# Design review: a minibinder against a bacterial cold-shock DNA-binding protein

Target sequence: MWFTAVNDTRQKIRRAPASNKEYTVAQGTVKWFNAEKGFGFIAVDGGQDVFVHYTAIQMEGYKTLDQNQRVEFEIVQGQKGPQADAVRPLSS

Starting binder sequence: MSAREYREYQRRLRAIFGKLQRLGSVLIDAEEAGEPVDEAAARRAIRDIRRDLRALLRDVARDAEAARNVRGSMGLLNYFERLLELVLAR

Predicted starting complex, target first:
Amino acid sequence: MWFTAVNDTRQKIRRAPASNKEYTVAQGTVKWFNAEKGFGFIAVDGGQDVFVHYTAIQMEGYKTLDQNQRVEFEIVQGQKGPQADAVRPLSS
Amino acid sequence: MSAREYREYQRRLRAIFGKLQRLGSVLIDAEEAGEPVDEAAARRAIRDIRRDLRALLRDVARDAEAARNVRGSMGLLNYFERLLELVLAR
């Protein structure tokens, strides 16, 4: 088992077993999302803003986000830097 | 920041968001469809947006929330700059 626990409860670093990729589970607020172009940007609680592509949205029939919407997601590191994945609405 | 200054900051930031969305659309389409990208135009757009962001950051530097918002938007520009490099390398 591998993870690094940050004392800040907003984010945890986890490694997906099958991919060896590092990711962080995070919460944040949609800064903007352009449904026509299929991407947007999320202001991460306690972290830097991250890119989100519509294919990262985990919702049947709801593959768009609204400005100021609260979301939960994973932050995945790649060749382009951090981006959001597994994005879903955060139940208040 | 005065109400007038806040409205001007928001207007400038929305204009920058528009430029970012147009740049992102071109780069993401190029990545997904394998289309060539106009490197000179893309690099000019990146320089223009970075200049706008730096100027806005200077003007709102004393407002912590606004400065954080502008700095966060630089992160998206950096993401698109890296995407451009990946598209050009293929």

The site on this cold-shock family protein was a strand surface bearing the aromatic residues W32, F39, F41, F51 and H53, bordered by polar residues including K31, K37, D49 and the Q79–G81 loop. The 90-residue binder met it with helices 1 and 3. All structures and outcomes described here were computed, and none was measured in an experiment.

## Helix 3 at the target's K80 loop

The first mutation was R to D at position 82, where the binder's arginine lay against target K80 and hydrogen-bonded to its backbone. The variant's affinity was estimated to be far lower than that of the starting design. No reliable binding pose emerged, perhaps because aspartate is shorter and its side chain cannot donate that hydrogen bond.

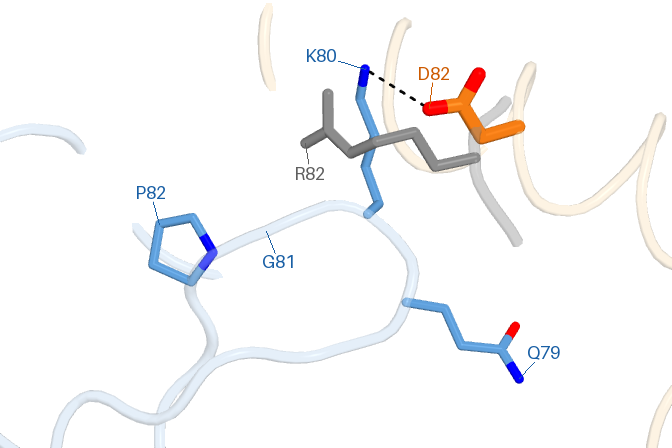
R to D at position 82 near target Q79, K80, G81 and P82, with the old side chain gray, the new one orange and target residues blue. The close-ups each come from a single predicted structure, whose polar contacts are dashed; the text goes by what most predictions agree on, which may be fewer bonds.

The binder was next altered by Y to V at position 79, whose tyrosine contacted target F51 and both touched and hydrogen-bonded to K80 and Q83. Its predicted grip loosened sharply. The complex became uncertain, plausibly because valine supplies neither a broad ring nor a hydroxyl.

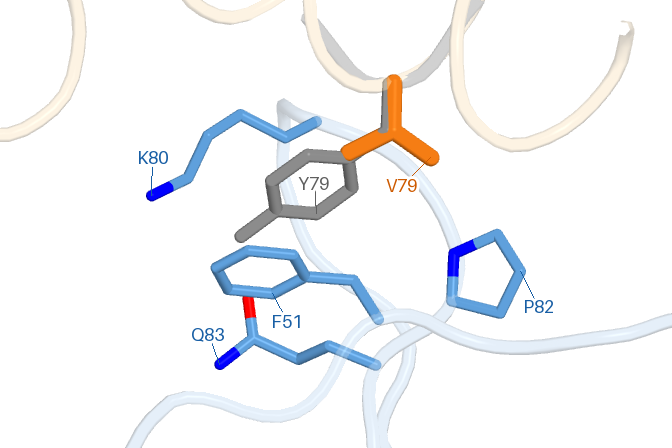
Y to V at position 79, overlaid on the earlier pose, with target F51, K80, P82 and Q83.

L to M at position 83 replaced a leucine resting on target K80: likely a better binder than the starting design, by prediction. Methionine kept that contact, while binder Y79 gained contact with target G81 and lost its hydrogen bond to K80. A more flexible side chain may have helped the helix settle against the loop. This variant became the current lead.

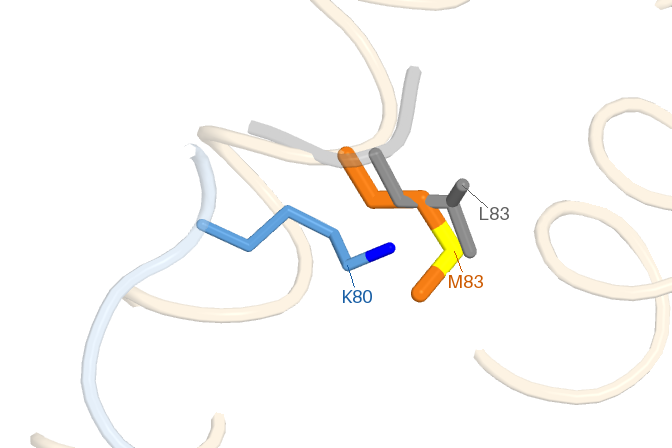
L to M at position 83 beside target K80.

## The aromatic face and its rim

S to D at position 25 changed a helix 1 serine lying against target K37. The variant was predicted to perform far worse than the current lead. Aspartate still touched K37 but formed no salt bridge, and the contacts did not explain so large a loss.

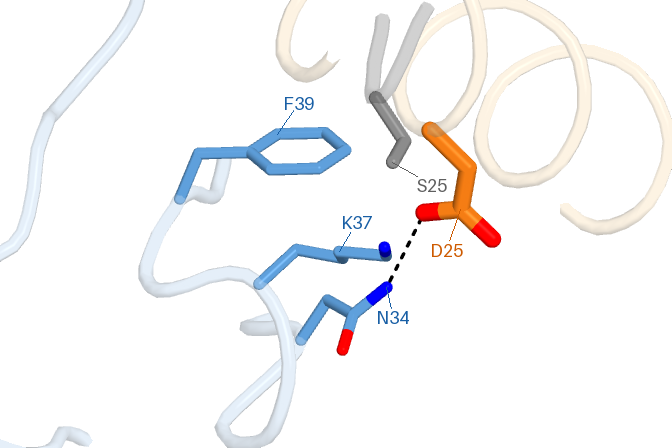
S to D at position 25 with target N34, K37 and F39.

G to I at position 75 added a side chain where helix 3 only grazed target F41. Affinity was estimated to be close to that of the current lead, which was retained. Isoleucine brushed target F41, Q48 and D49, probably too lightly to matter.

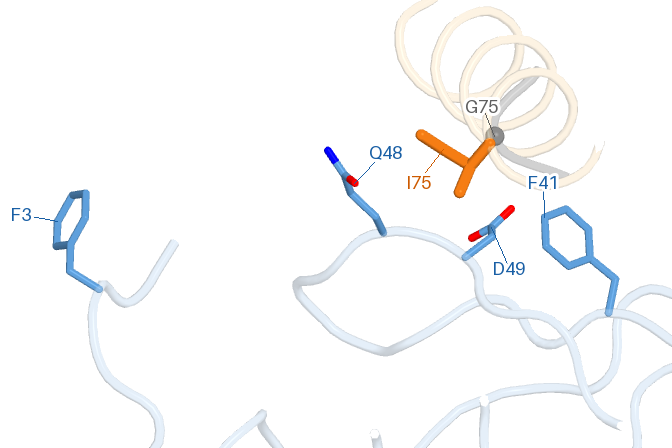
G to I at position 75 with target F3, F41, Q48 and D49.

The binder was then altered by L to F at position 20, a helix 1 residue in marginal contact with target F39. Its modelled grip became much weaker. It could not be placed with confidence; the ring may have disturbed packing between the helices, though the contacts gave no clear cause.

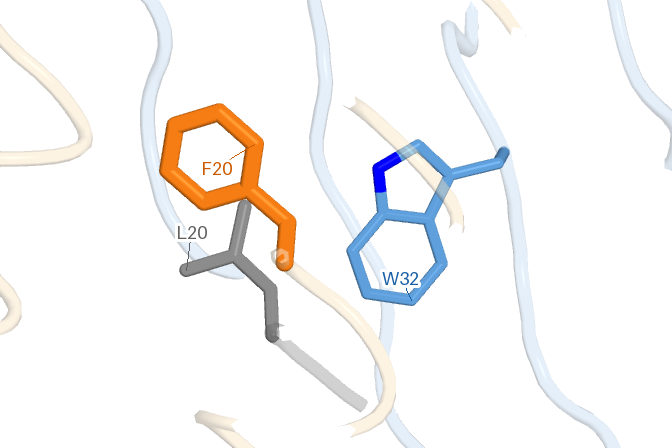
L to F at position 20 near target W32.

Y to S at position 79 removed the ring lying on target F51, K80, G81 and Q83, along with its hydrogen bond to Q83. This was likely a far poorer binder than the current lead, as computed. As with valine, no dependable pose was found, suggesting that a small side chain could not replace tyrosine even when it carried a hydroxyl.

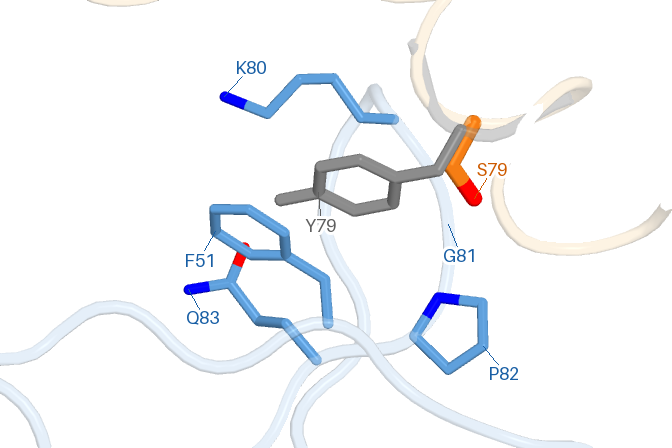
Y to S at position 79, overlaid on the earlier pose, with target F51, K80, G81, P82 and Q83.

G to L at position 24 enlarged a residue that just reached target F39. In the prediction, the variant performed far worse than the current lead. Its placement was uncertain, possibly because helix 1 needed the space left by glycine to approach the aromatic face.

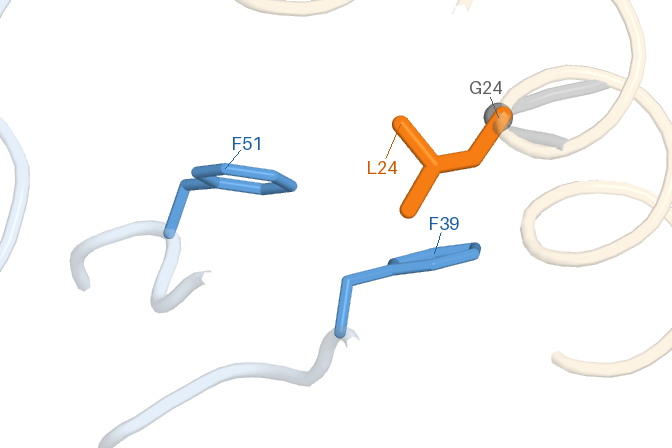
G to L at position 24, overlaid on the earlier pose, with target F39 and F51.

## Around target K80 and F41

E to W at position 31 removed the binder's salt bridge to target K80. Estimated affinity fell far below that of the current lead. No convincing complex was obtained, and the lost charge, the added bulk or both could have been responsible.

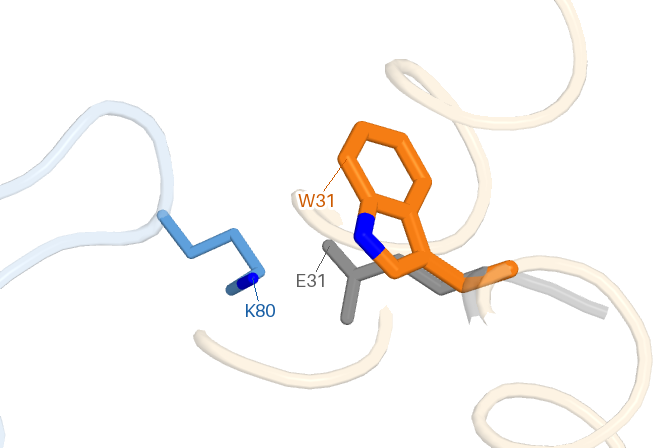
E to W at position 31, overlaid on the earlier pose, with target K80.

L to M at position 86 altered a binder residue resting against target Q79 and K80. The predicted grip stayed about as it was, and the mutation was not kept. Methionine touched the same residues, apparently an even exchange of nonpolar side chains.

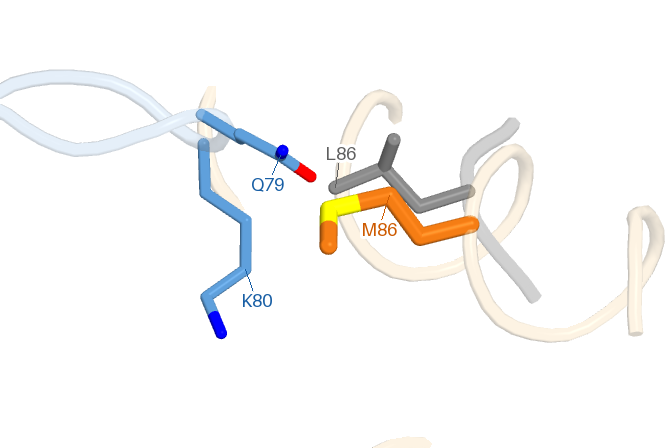
L to M at position 86 with target Q79 and K80.

L to M at position 76 replaced a leucine seated on target W32, F41 and F51: likely a better binder than the current lead, according to the model. Methionine contacted target K31, W32 and F41. Binder E32 gained packing against target H53, and binder Y79 gained it against F41 while losing it against G81 and Q83. A longer, more flexible side chain may have let the binder reseat on the aromatic face. The mutation joined M83 in the current lead.

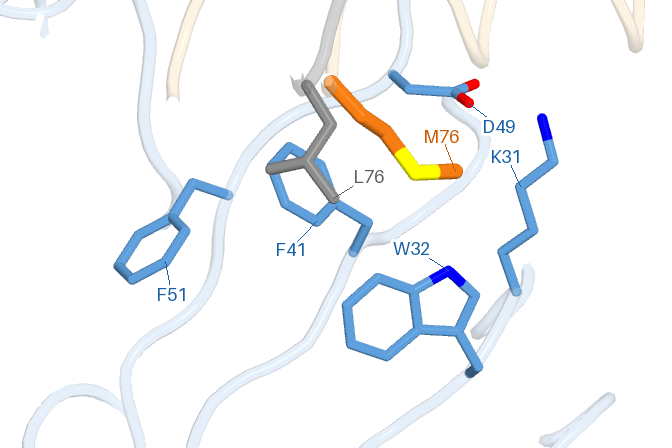
L to M at position 76 with target K31, W32, F41, D49 and F51.

L to I at position 86 again changed the leucine beside target Q79 and K80. The variant was predicted to perform on par with the current lead and was not carried forward. Isoleucine kept the same partners, suggesting that exact shape mattered little here.

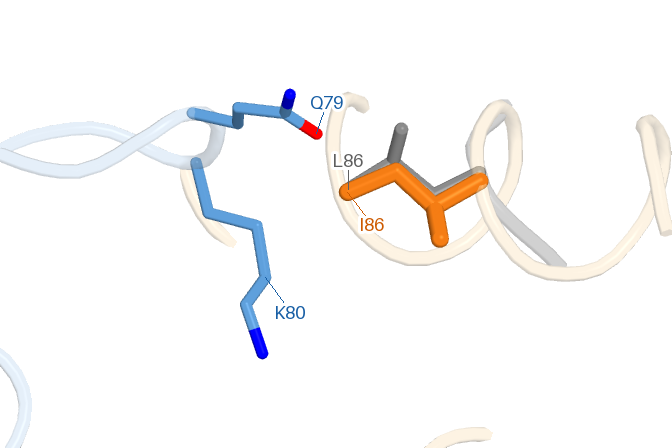
L to I at position 86 with target Q79 and K80.

E to Q at position 31 came with R to F at position 82. In the current lead, E31 formed the salt bridge to target K80, while R82 lay against K80 and hydrogen-bonded to the backbone of target Q79. The variant's affinity was estimated to be far lower. Binder Q31 scarcely reached K80, and F82 kept the packing without the hydrogen bond. Either lost polar interaction could have contributed.

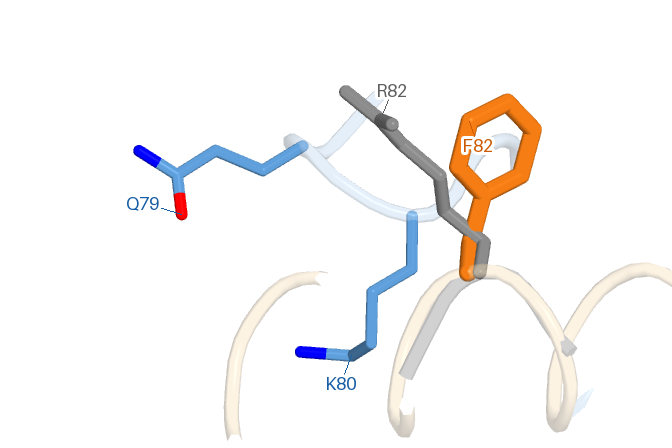
R to F at position 82 with target Q79 and K80.

## Both helices across the strands

The binder was altered by M to Q at position 76 and F to L at position 80. The methionine had touched target K31, W32 and F41, and the phenylalanine F39, F41 and F51. The predicted grip tightened, making this variant the current lead.

Binder Q76 hydrogen-bonded to target W32 and D49 and lay against F41 and D49, while L80 retained only F41. Binder Y79 regained target G81, and binder M83 reached F51. Glutamine's amide can accept a hydrogen bond from tryptophan and donate one to aspartate, and the smaller leucine may have made room for its neighbours. Neither mutation was tested alone, so the gain belonged to the pair.

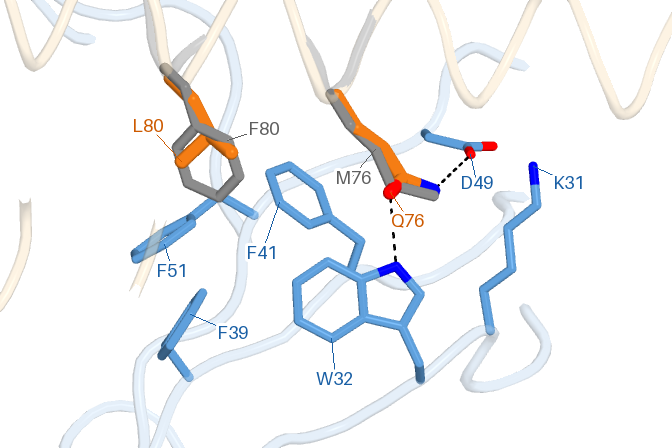
M to Q at position 76 and F to L at position 80, with target K31, W32, F39, F41, D49 and F51.

F to D at position 17 removed a ring from target K31 and W32, while G to F at position 24 replaced the glycine skimming F39. The computed result was likely a much poorer binder than the current lead. Binder D17 made no consistent contact, although F24 reached target W32, F39 and F41. Binder Q21 and E32 lost their respective hydrogen bonds to target N34 and H53, and binder S25 left K37. Helix 1 may have been displaced by the lost anchor, the new bulk or both.

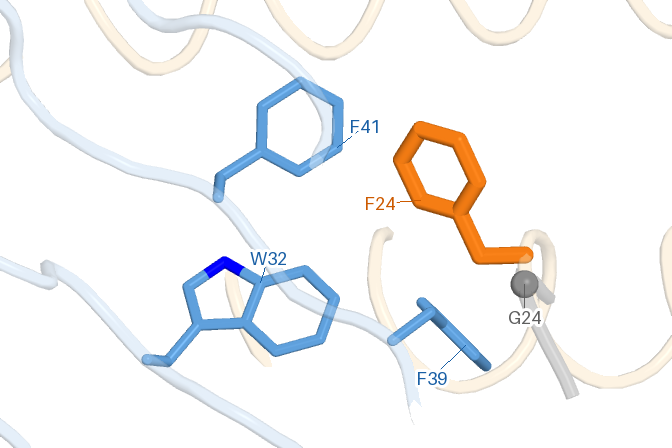
G to F at position 24 with target W32, F39 and F41.

E to Q at position 32 was paired with L to I at position 80. The glutamate had touched and hydrogen-bonded to target H53, and the leucine had rested on F41. The variant was predicted to perform far worse than the current lead. With no trustworthy pose, the contacts offered no explanation; the lost charge and isoleucine's branching near the backbone were both possible causes.

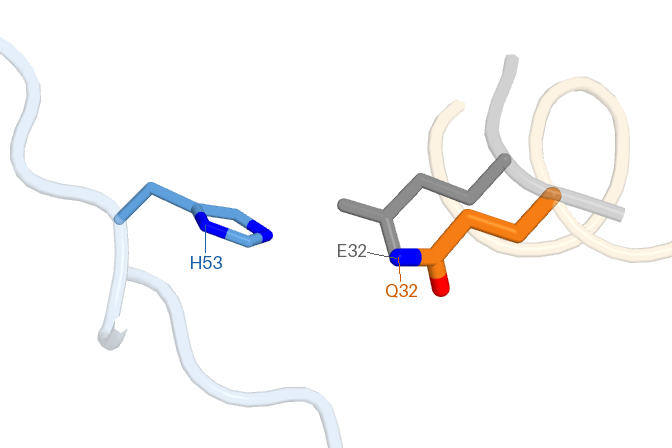
E to Q at position 32, overlaid on the earlier pose, with target H53.

S to M at position 25 and Q to I at position 76 replaced the serine beside target K37 and the glutamine that lay on F41 and hydrogen-bonded to W32 and D49. Affinity was estimated to be lower than that of the current lead. Binder M25 spread over target N34, K37 and F39, while I76 touched F41 and D49 without hydrogen bonds. Binder L80 lost target F41, and M83 lost F51. These losses along helix 3 probably outweighed the added contact on helix 1, though the mutations were not separated.

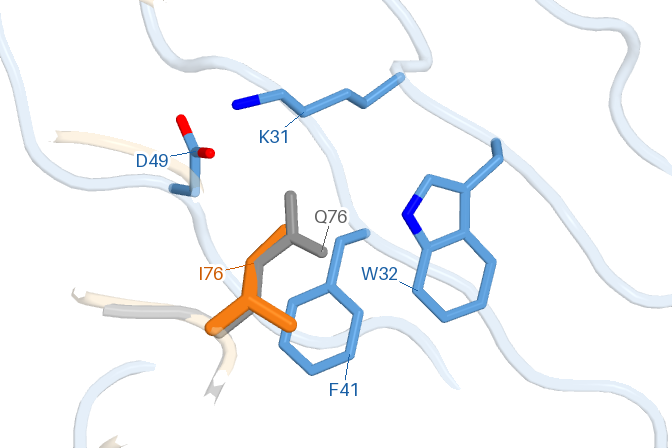
Q to I at position 76 with target K31, W32, F41 and D49.

## The whole interface

The best design carried L to Q at position 76, F to L at position 80 and L to M at position 83. It was predicted to bind far better than the starting design, with a confidently modelled interface.

Final binder sequence: MSAREYREYQRRLRAIFGKLQRLGSVLIDAEEAGEPVDEAAARRAIRDIRRDLRALLRDVARDAEAARNVRGSMGQLNYLERMLELVLAR

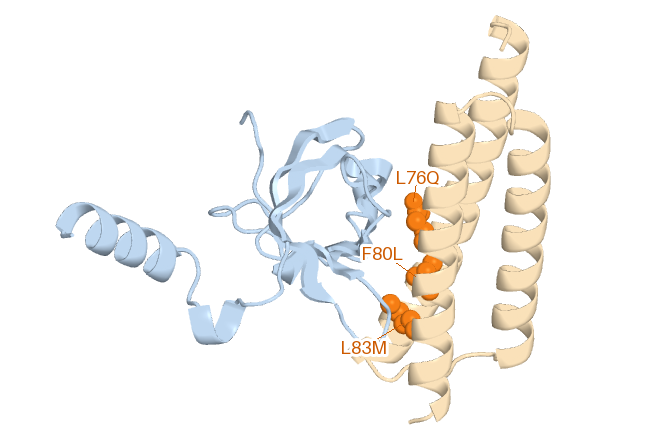
The final complex, with the target pale blue, the binder pale orange and side chains that differ from the start as orange spheres.

On binder helix 3, the predictions favored a tyrosine at 79 spanning the target's aromatic face and K80 loop, and a flexible methionine at 83. They also favored a glutamine at 76, hydrogen-bonded to target W32 and D49, in combination with leucine at 80. At the loop, they preferred binder E31 for its salt bridge and R82 for its backbone hydrogen bond. Elsewhere on helix 1, they supported keeping L20, G24 and S25. Binder F17 against target W32 and binder E32 against H53 also appeared worth keeping, though both were changed only in pairs.

Position 86 tolerated leucine, methionine or isoleucine, and 75 tolerated isoleucine. The predictions disfavored small residues at 79, bulk at 24, phenylalanine at 20, aspartate at 25, and loss of the original charges at 31 and 82. Despite the aromatic site, no variant that introduced an aromatic ring was predicted to bind better.